# Substitutions in an antibody Fv against a DUF982 domain-containing protein

The target was a DUF982 domain-containing protein from the Rhizobium/Agrobacterium group.

Target sequence: MPVKFTRTKAEFSGECTVEEAETIFEWLRKTPKGELHLAGVTHFHAAILQTLMITQNKISAMPRDSFAAECMRQVRSA

Starting Fv, with the heavy chain (HC) and light chain (LC) each numbered sequentially: VH: EVQLQQSGPELVKPGASVKMSCKASGYTFTDGWMHWNKQSHGKSLEWIGYIFPDLGIIGYNHKFKGKATLTVDKSSSTAYMDVRTLTSEDSAVYYCGRLDKKGLDYWGQGTTLTVSS VL: DVLMTQTPLSLPVSLGDQASISCRSSQTLLRSNGDNDFEWYLQKPGQSPKLLIYKASNRYSGVPDRFSGSGSGTDFTLKISRVEAEDLGVYYCFQDRHLPVTFGGGTKLEIK

Modelled complex:
């Protein structure tokens, strides 16, 4: 499972597919104080990137993968 | 008033399956996480898994993967747990509990499962 | 898996004593916003567990003010200022910061 949820955290790993995008978006919408834990992400599907662009949830851990981390910095820059 | 009403006690033979229920009332069923916990006689609580009814998000303790299956019926506000391939080690009290911002604030009364050899 | 270690396992007391129960987690339960994803529960004999303290230090509705929770990160403490008979039972700590969700092994509060 590329994404796992707790009451307060969405934890991503590996490659998340378009099938998860709607669930991730709805969880983030319902959980505005929820945190994004991205340490294990290696690749962002475009739909996932779009979802993360339009939400403002705090990132508690950036991707360890340097390419994925740079993608997130660009997505979240003001 | 929030209530979680669990199904009655079960006495079953090894190798069988059992499906127990947890009917919720007094809150919007889709707003909370439904957790299931096991307590063997005289022992601590052990987490089995959760289901978030609104989005169908399910998480299992790796110790219970393949053993327990969690489902919900949103129309009746009822959560279910199916436990398969029963052994004497499955004899326990099983609790459902609602998790929200304040933790597991409401618990069912427990379902006692006895697996007799 | 996050290990939740409670001490002591058994705590014999006389009524009116102060009681203190410790719980240590093997990983931090602290969120970036300062909250801890940590709760205390009491299970009285023959009953379901009941929530006492949420987010480490907040008393749940109806919980007497003789109960107090403290600590953050990995070290948490529950104190009962004056033990009453209704406080007897097994106390469990709980975390859901990390999956799988885990409980402590329990602390039995009992009469000396």

Every structure and every effect on binding described here was computed rather than measured.

## Candidate 1: HC L55I

HC L55I, when placed in the starting design (the first template), was predicted to leave binding about where it was. In CDR-H2, leucine had rested against E26 on a target helix. Isoleucine also reached target W27, and HC W33 gained contact with target R7. The extra packing brought no clear benefit, so the template stayed unchanged.

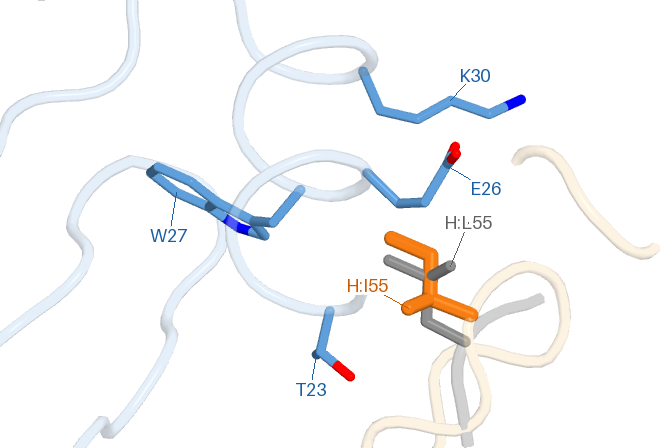
HC L55I near target T23, E26, W27 and K30, with the old side chain gray, the new one orange and target residues blue. Only one of the repeated predictions is pictured each time, with dashes for its possible hydrogen bonds; the text counts only contacts that most of the models share.

## Candidate 2: LC E39Q

With LC E39Q, the binder was expected to bind far less tightly. The CDR-L1 glutamate had formed a salt bridge with R7 in a target loop, and the variant could not be placed reliably on the target. Glutamine has nearly the same shape but is neutral, which suggested that the charge mattered. The substitution was dropped.

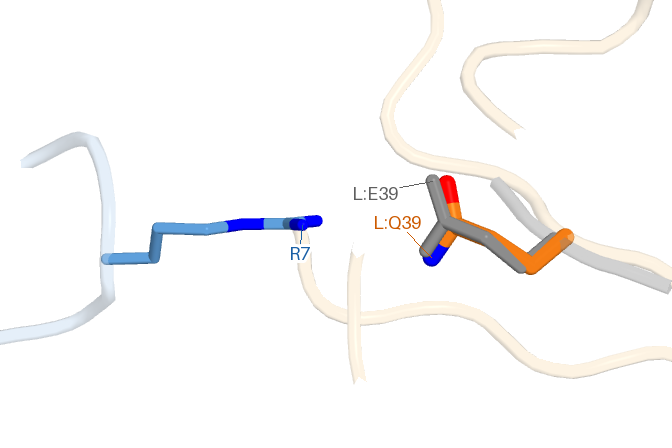
LC E39Q, laid onto the template's pose, beside target R7.

## Candidate 3: LC D37L

The predicted effect of LC D37L on binding was strongly negative. This CDR-L1 aspartate had both touched target T8 and hydrogen-bonded to it, whereas leucine could only touch it. Packing was also lost between LC D96 and target R7, and between HC W33 and target W27. A nonpolar side chain seemed a poor match for this polar loop, and D37 stayed.

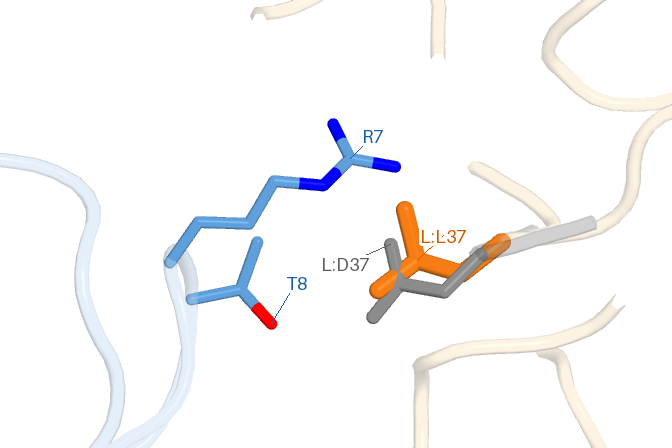
LC D37L beside target R7 and T8.

## Candidate 4: HC D100G

The HC D100G variant was thought to be about as able to bind as the template. Aspartate and glycine at this CDR-H3 position both only grazed target R7. Unlike LC E39, this acid had made no salt bridge to the arginine, which may explain why it was dispensable. The template was kept.

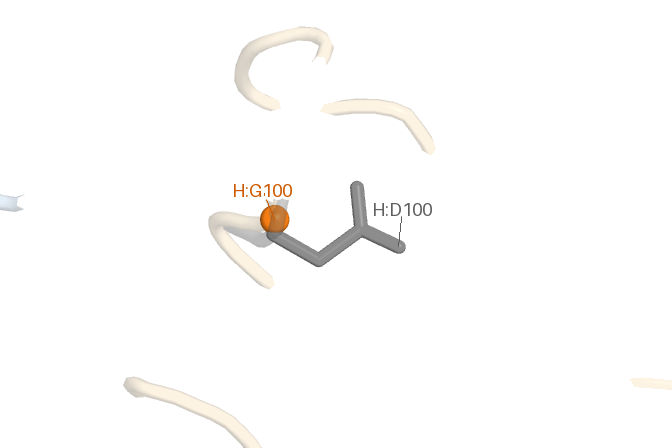
HC D100G, with no target residue close enough to be drawn.

## Candidate 5: LC D96Q

The binder was altered by LC D96Q, and its predicted grip loosened sharply. In CDR-L3, D96 had lain against target R7 and formed a salt bridge with it. Glutamine left the model without a dependable binding arrangement. Either the missing charge or the longer side chain could have been responsible, and the substitution was discarded.

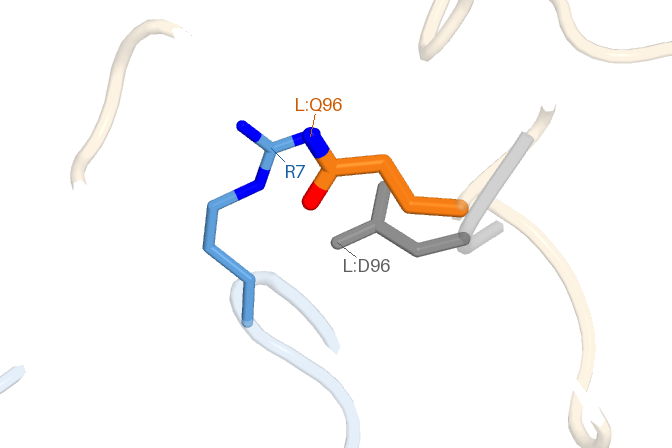
LC D96Q, superimposed on the template's pose, beside target R7.

## Candidate 6: HC F52L + LC L99V

HC F52L + LC L99V, when introduced into the template, left computed binding roughly unchanged. Leucine in CDR-H2 packed against target K30 as phenylalanine had, while the shorter valine in CDR-L3 traded target T6 for K4. Elsewhere, HC W33 met target R7, HC I57 met target W27, and LC S32 hydrogen-bonded to target E35. The smaller hydrophobic residues appeared tolerable together, but neither was adopted.

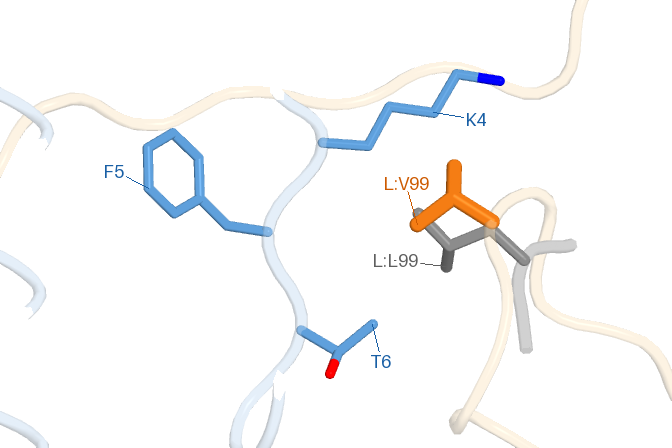
LC L99V beside target K4, F5 and T6.

## Candidate 7: HC Y50W + HC D54Q

With HC Y50W + HC D54Q, the binder was expected to bind much less tightly. Both positions lay in CDR-H2. Tryptophan leaned on target T6 but lost the tyrosine's hydrogen bond to the backbone of target F5. Glutamine touched and hydrogen-bonded to target K30, replacing the aspartate's salt bridge. Added bulk and lost polar interactions were both plausible causes, and the two substitutions could not be judged separately. Neither was kept.

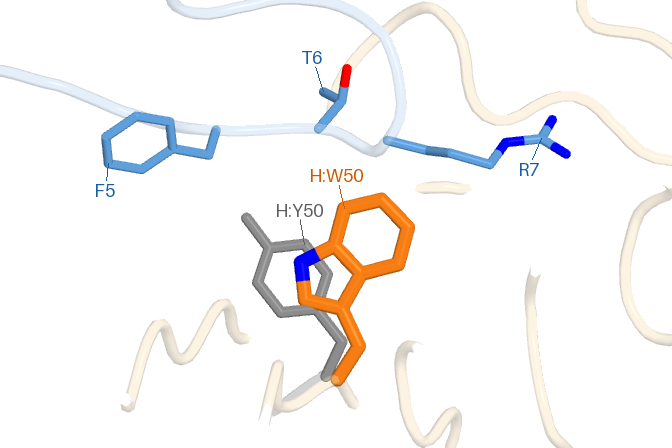
HC Y50W beside target F5, T6 and R7.

## Candidate 8: LC D96T

The modelled effect of LC D96T on binding was severely negative. Threonine could not reproduce the salt bridge to target R7, and again no trustworthy complex emerged. Since a compact neutral residue fared as poorly as the longer glutamine, loss of charge became the likelier explanation. D96 remained.

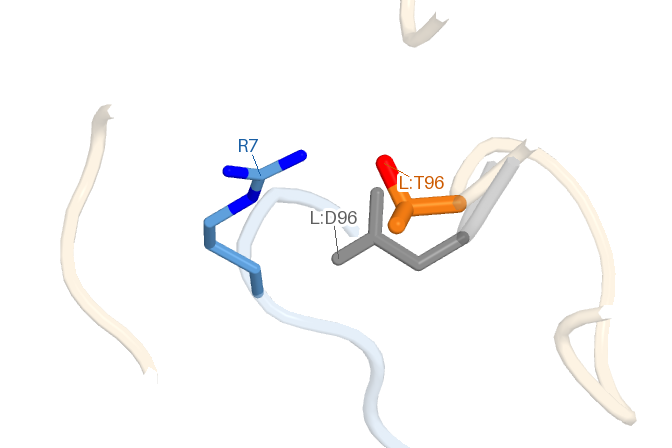
LC D96T, overlaid on the template's pose, beside target R7.

## Candidate 9: HC L55I + LC R97Y

The HC L55I + LC R97Y variant was predicted to be better able to bind the target. In CDR-L3, arginine had formed a salt bridge with target E35 but had also placed its positive charge near target K9. Tyrosine kept the backbone hydrogen bond to K9, packed against both of these strand residues and hydrogen-bonded to E35. It probably helped by relieving repulsion while covering their side chains with its ring.

HC I55 touched target E26, W27 and K30, while HC W33 and HC I57 gained packing on target R7 and W27, respectively. Because L55I alone had been neutral, R97Y was the likelier source of the gain, though it was not tried alone. Both substitutions entered the template.

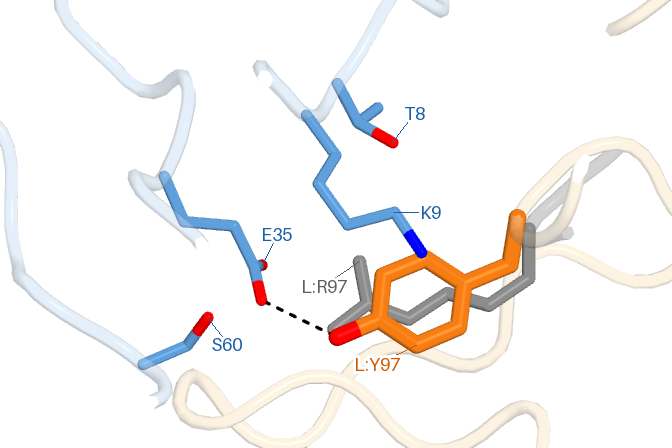
LC R97Y among target T8, K9, E35 and S60.

## Candidate 10: LC Y97N

The new template was altered by LC Y97N, and its modelled grip became far looser. Asparagine kept the backbone hydrogen bond and used its side chain to bond to target K9 as well. However, it lost the packing on target K9 and E35 and the hydrogen bond to E35. A new bond from the LC S32 backbone to E35 did not compensate. Removing the positive charge at position 97 was apparently not enough, and tyrosine stayed.

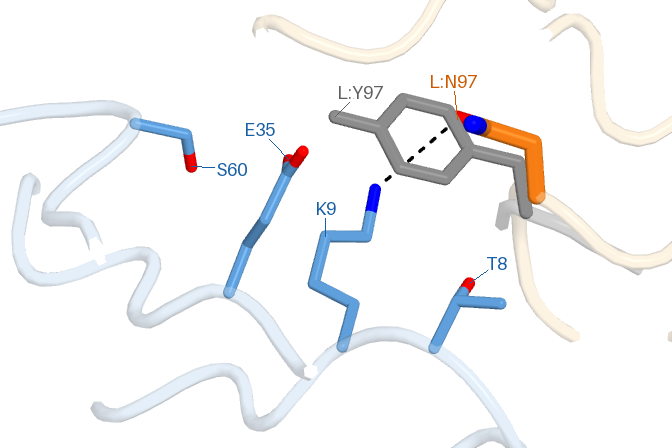
LC Y97N among target T8, K9, E35 and S60.

## Candidate 11: HC Y50F + LC D37H

HC Y50F + LC D37H, when placed in the template, shifted predicted binding unfavorably. Lacking a hydroxyl, phenylalanine lost the bond to the target F5 backbone and only brushed F5 and T6. Histidine kept a hydrogen bond to target T8 and packed against R7 and T8. HC I55 gained contact with target T23, but LC D96 stopped packing against R7, as it had with D37L. A larger, uncharged residue at LC 37 may have disturbed the arginine's surroundings, although the missing hydroxyl could also have contributed. The pair was dropped.

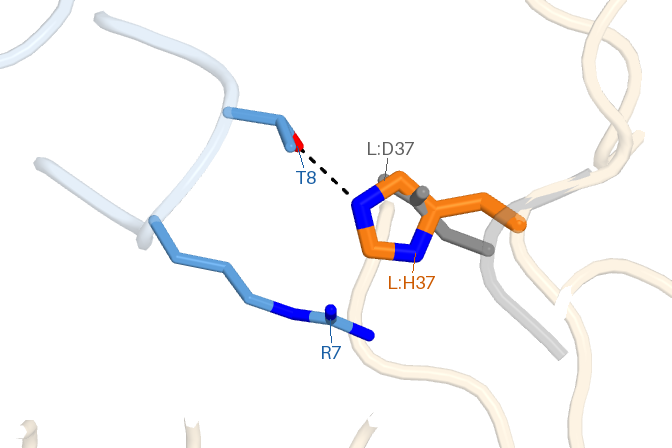
LC D37H beside target R7 and T8.

## Candidate 12: LC Y97H

With LC Y97H, the binder was expected to bind far less tightly. Of the tyrosine's contacts, histidine retained only the backbone bond to target K9, although LC S32 gained a hydrogen bond to target E35. Like asparagine, histidine was probably too short to span K9 and E35, whereas both arginine and tyrosine had reached E35. Y97 was retained.

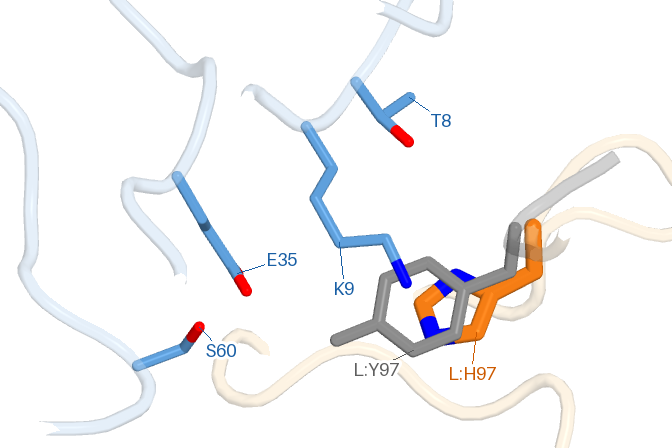
LC Y97H among target T8, K9, E35 and S60.

## Candidate 13: LC R31N

The computed effect of LC R31N on binding was positive. The CDR-L1 arginine had packed against target T8 and E35, bonded to the target K33 backbone and formed a salt bridge with E35. Asparagine made only marginal contact with T8 and E35. Its neighbor LC S32, however, now packed against E35 and hydrogen-bonded to it through both backbone and side chain. The shorter residue may have let the loop settle closer, outweighing the lost salt bridge. R31N joined the template.

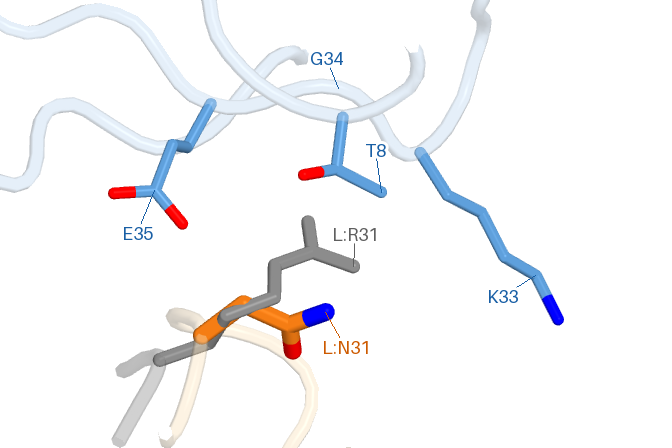
LC R31N near target T8, K33, G34 and E35.

## Candidate 14: LC N31H + LC S32H

The LC N31H + LC S32H variant was predicted to be less able to bind. H31 packed against target T8 and E35 and bonded to the T8 backbone. H32 preserved the serine's contacts with E35 but exchanged a backbone hydrogen bond to target K58 for packing. LC N33 also lost its bond to the target K33 backbone. The two rings may have crowded CDR-L1, costing more than their new contacts supplied. Neither was carried forward.

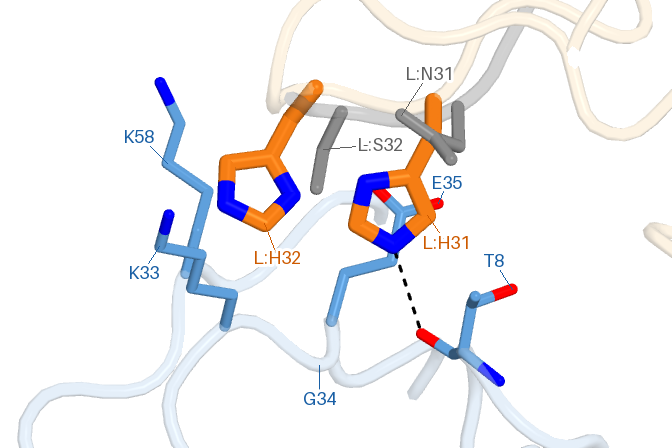
LC N31H + LC S32H near target T8, K33, G34, E35 and K58.

## Candidate 15: HC Y50H + HC F52D

The binder was altered by HC Y50H + HC F52D, and its predicted grip stayed much as it was. Histidine lost the hydrogen bond to the target F5 backbone, while aspartate replaced the phenylalanine's packing on target K30 with a salt bridge. HC W33 lost its packing on target T6, R7 and W27. The new charge pair may have offset these losses, but the contacts alone did not settle this. The template stood.

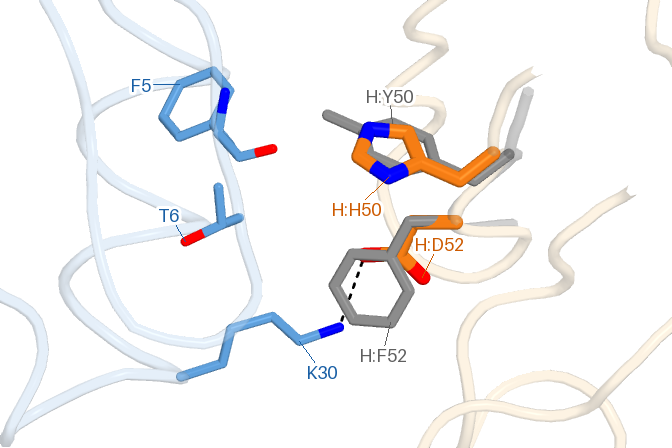
HC Y50H + HC F52D near target F5, T6 and K30.

## What the predictions favored

The best design was candidate 13, which carried HC L55I + LC R31N + LC R97Y. It had a confidently modelled interface and was predicted to bind far better than the starting Fv.

Final sequences: VH: EVQLQQSGPELVKPGASVKMSCKASGYTFTDGWMHWNKQSHGKSLEWIGYIFPDIGIIGYNHKFKGKATLTVDKSSSTAYMDVRTLTSEDSAVYYCGRLDKKGLDYWGQGTTLTVSS VL: DVLMTQTPLSLPVSLGDQASISCRSSQTLLNSNGDNDFEWYLQKPGQSPKLLIYKASNRYSGVPDRFSGSGSGTDFTLKISRVEAEDLGVYYCFQDYHLPVTFGGGTKLEIK

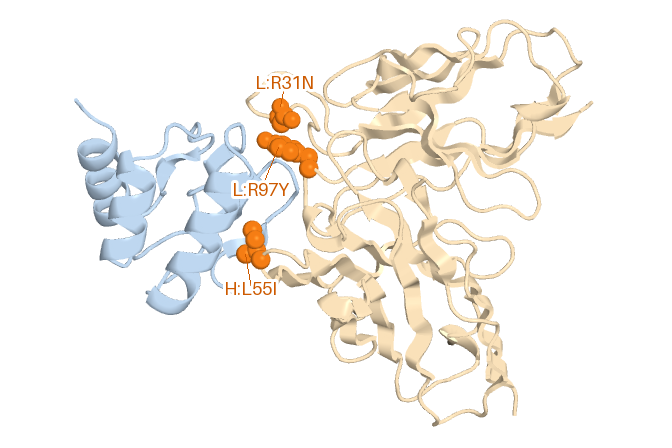
The final complex, with the target pale blue, the binder pale orange and the side chains that differ from the start as orange spheres.

Above all, the predictions favored acidic partners for target R7 at LC E39 and LC D96, where every neutral replacement was very costly. Aspartate was also preferred at LC 37, hydrogen-bonded to target T8. Target K9 and E35 were best served by tyrosine at LC 97, which was uncharged and long enough to reach both. Small polar residues at LC 31 and 32 suited the neighboring surface, apparently by letting CDR-L1 make close backbone contacts.

On the heavy chain, the favored design set hydrophobic W33, I55 and I57 against the target helix around W27, with D54 paired to target K30 and Y50 bonded to the target F5 backbone. There was some latitude at HC 55 and HC 100 and, in paired substitutions, at HC 50, HC 52 and LC 99.

The predictions argued against removing the salt bridges to target R7, putting leucine at LC 37, placing a positive charge or a short side chain at LC 97, and filling LC 31 and 32 with bulky residues.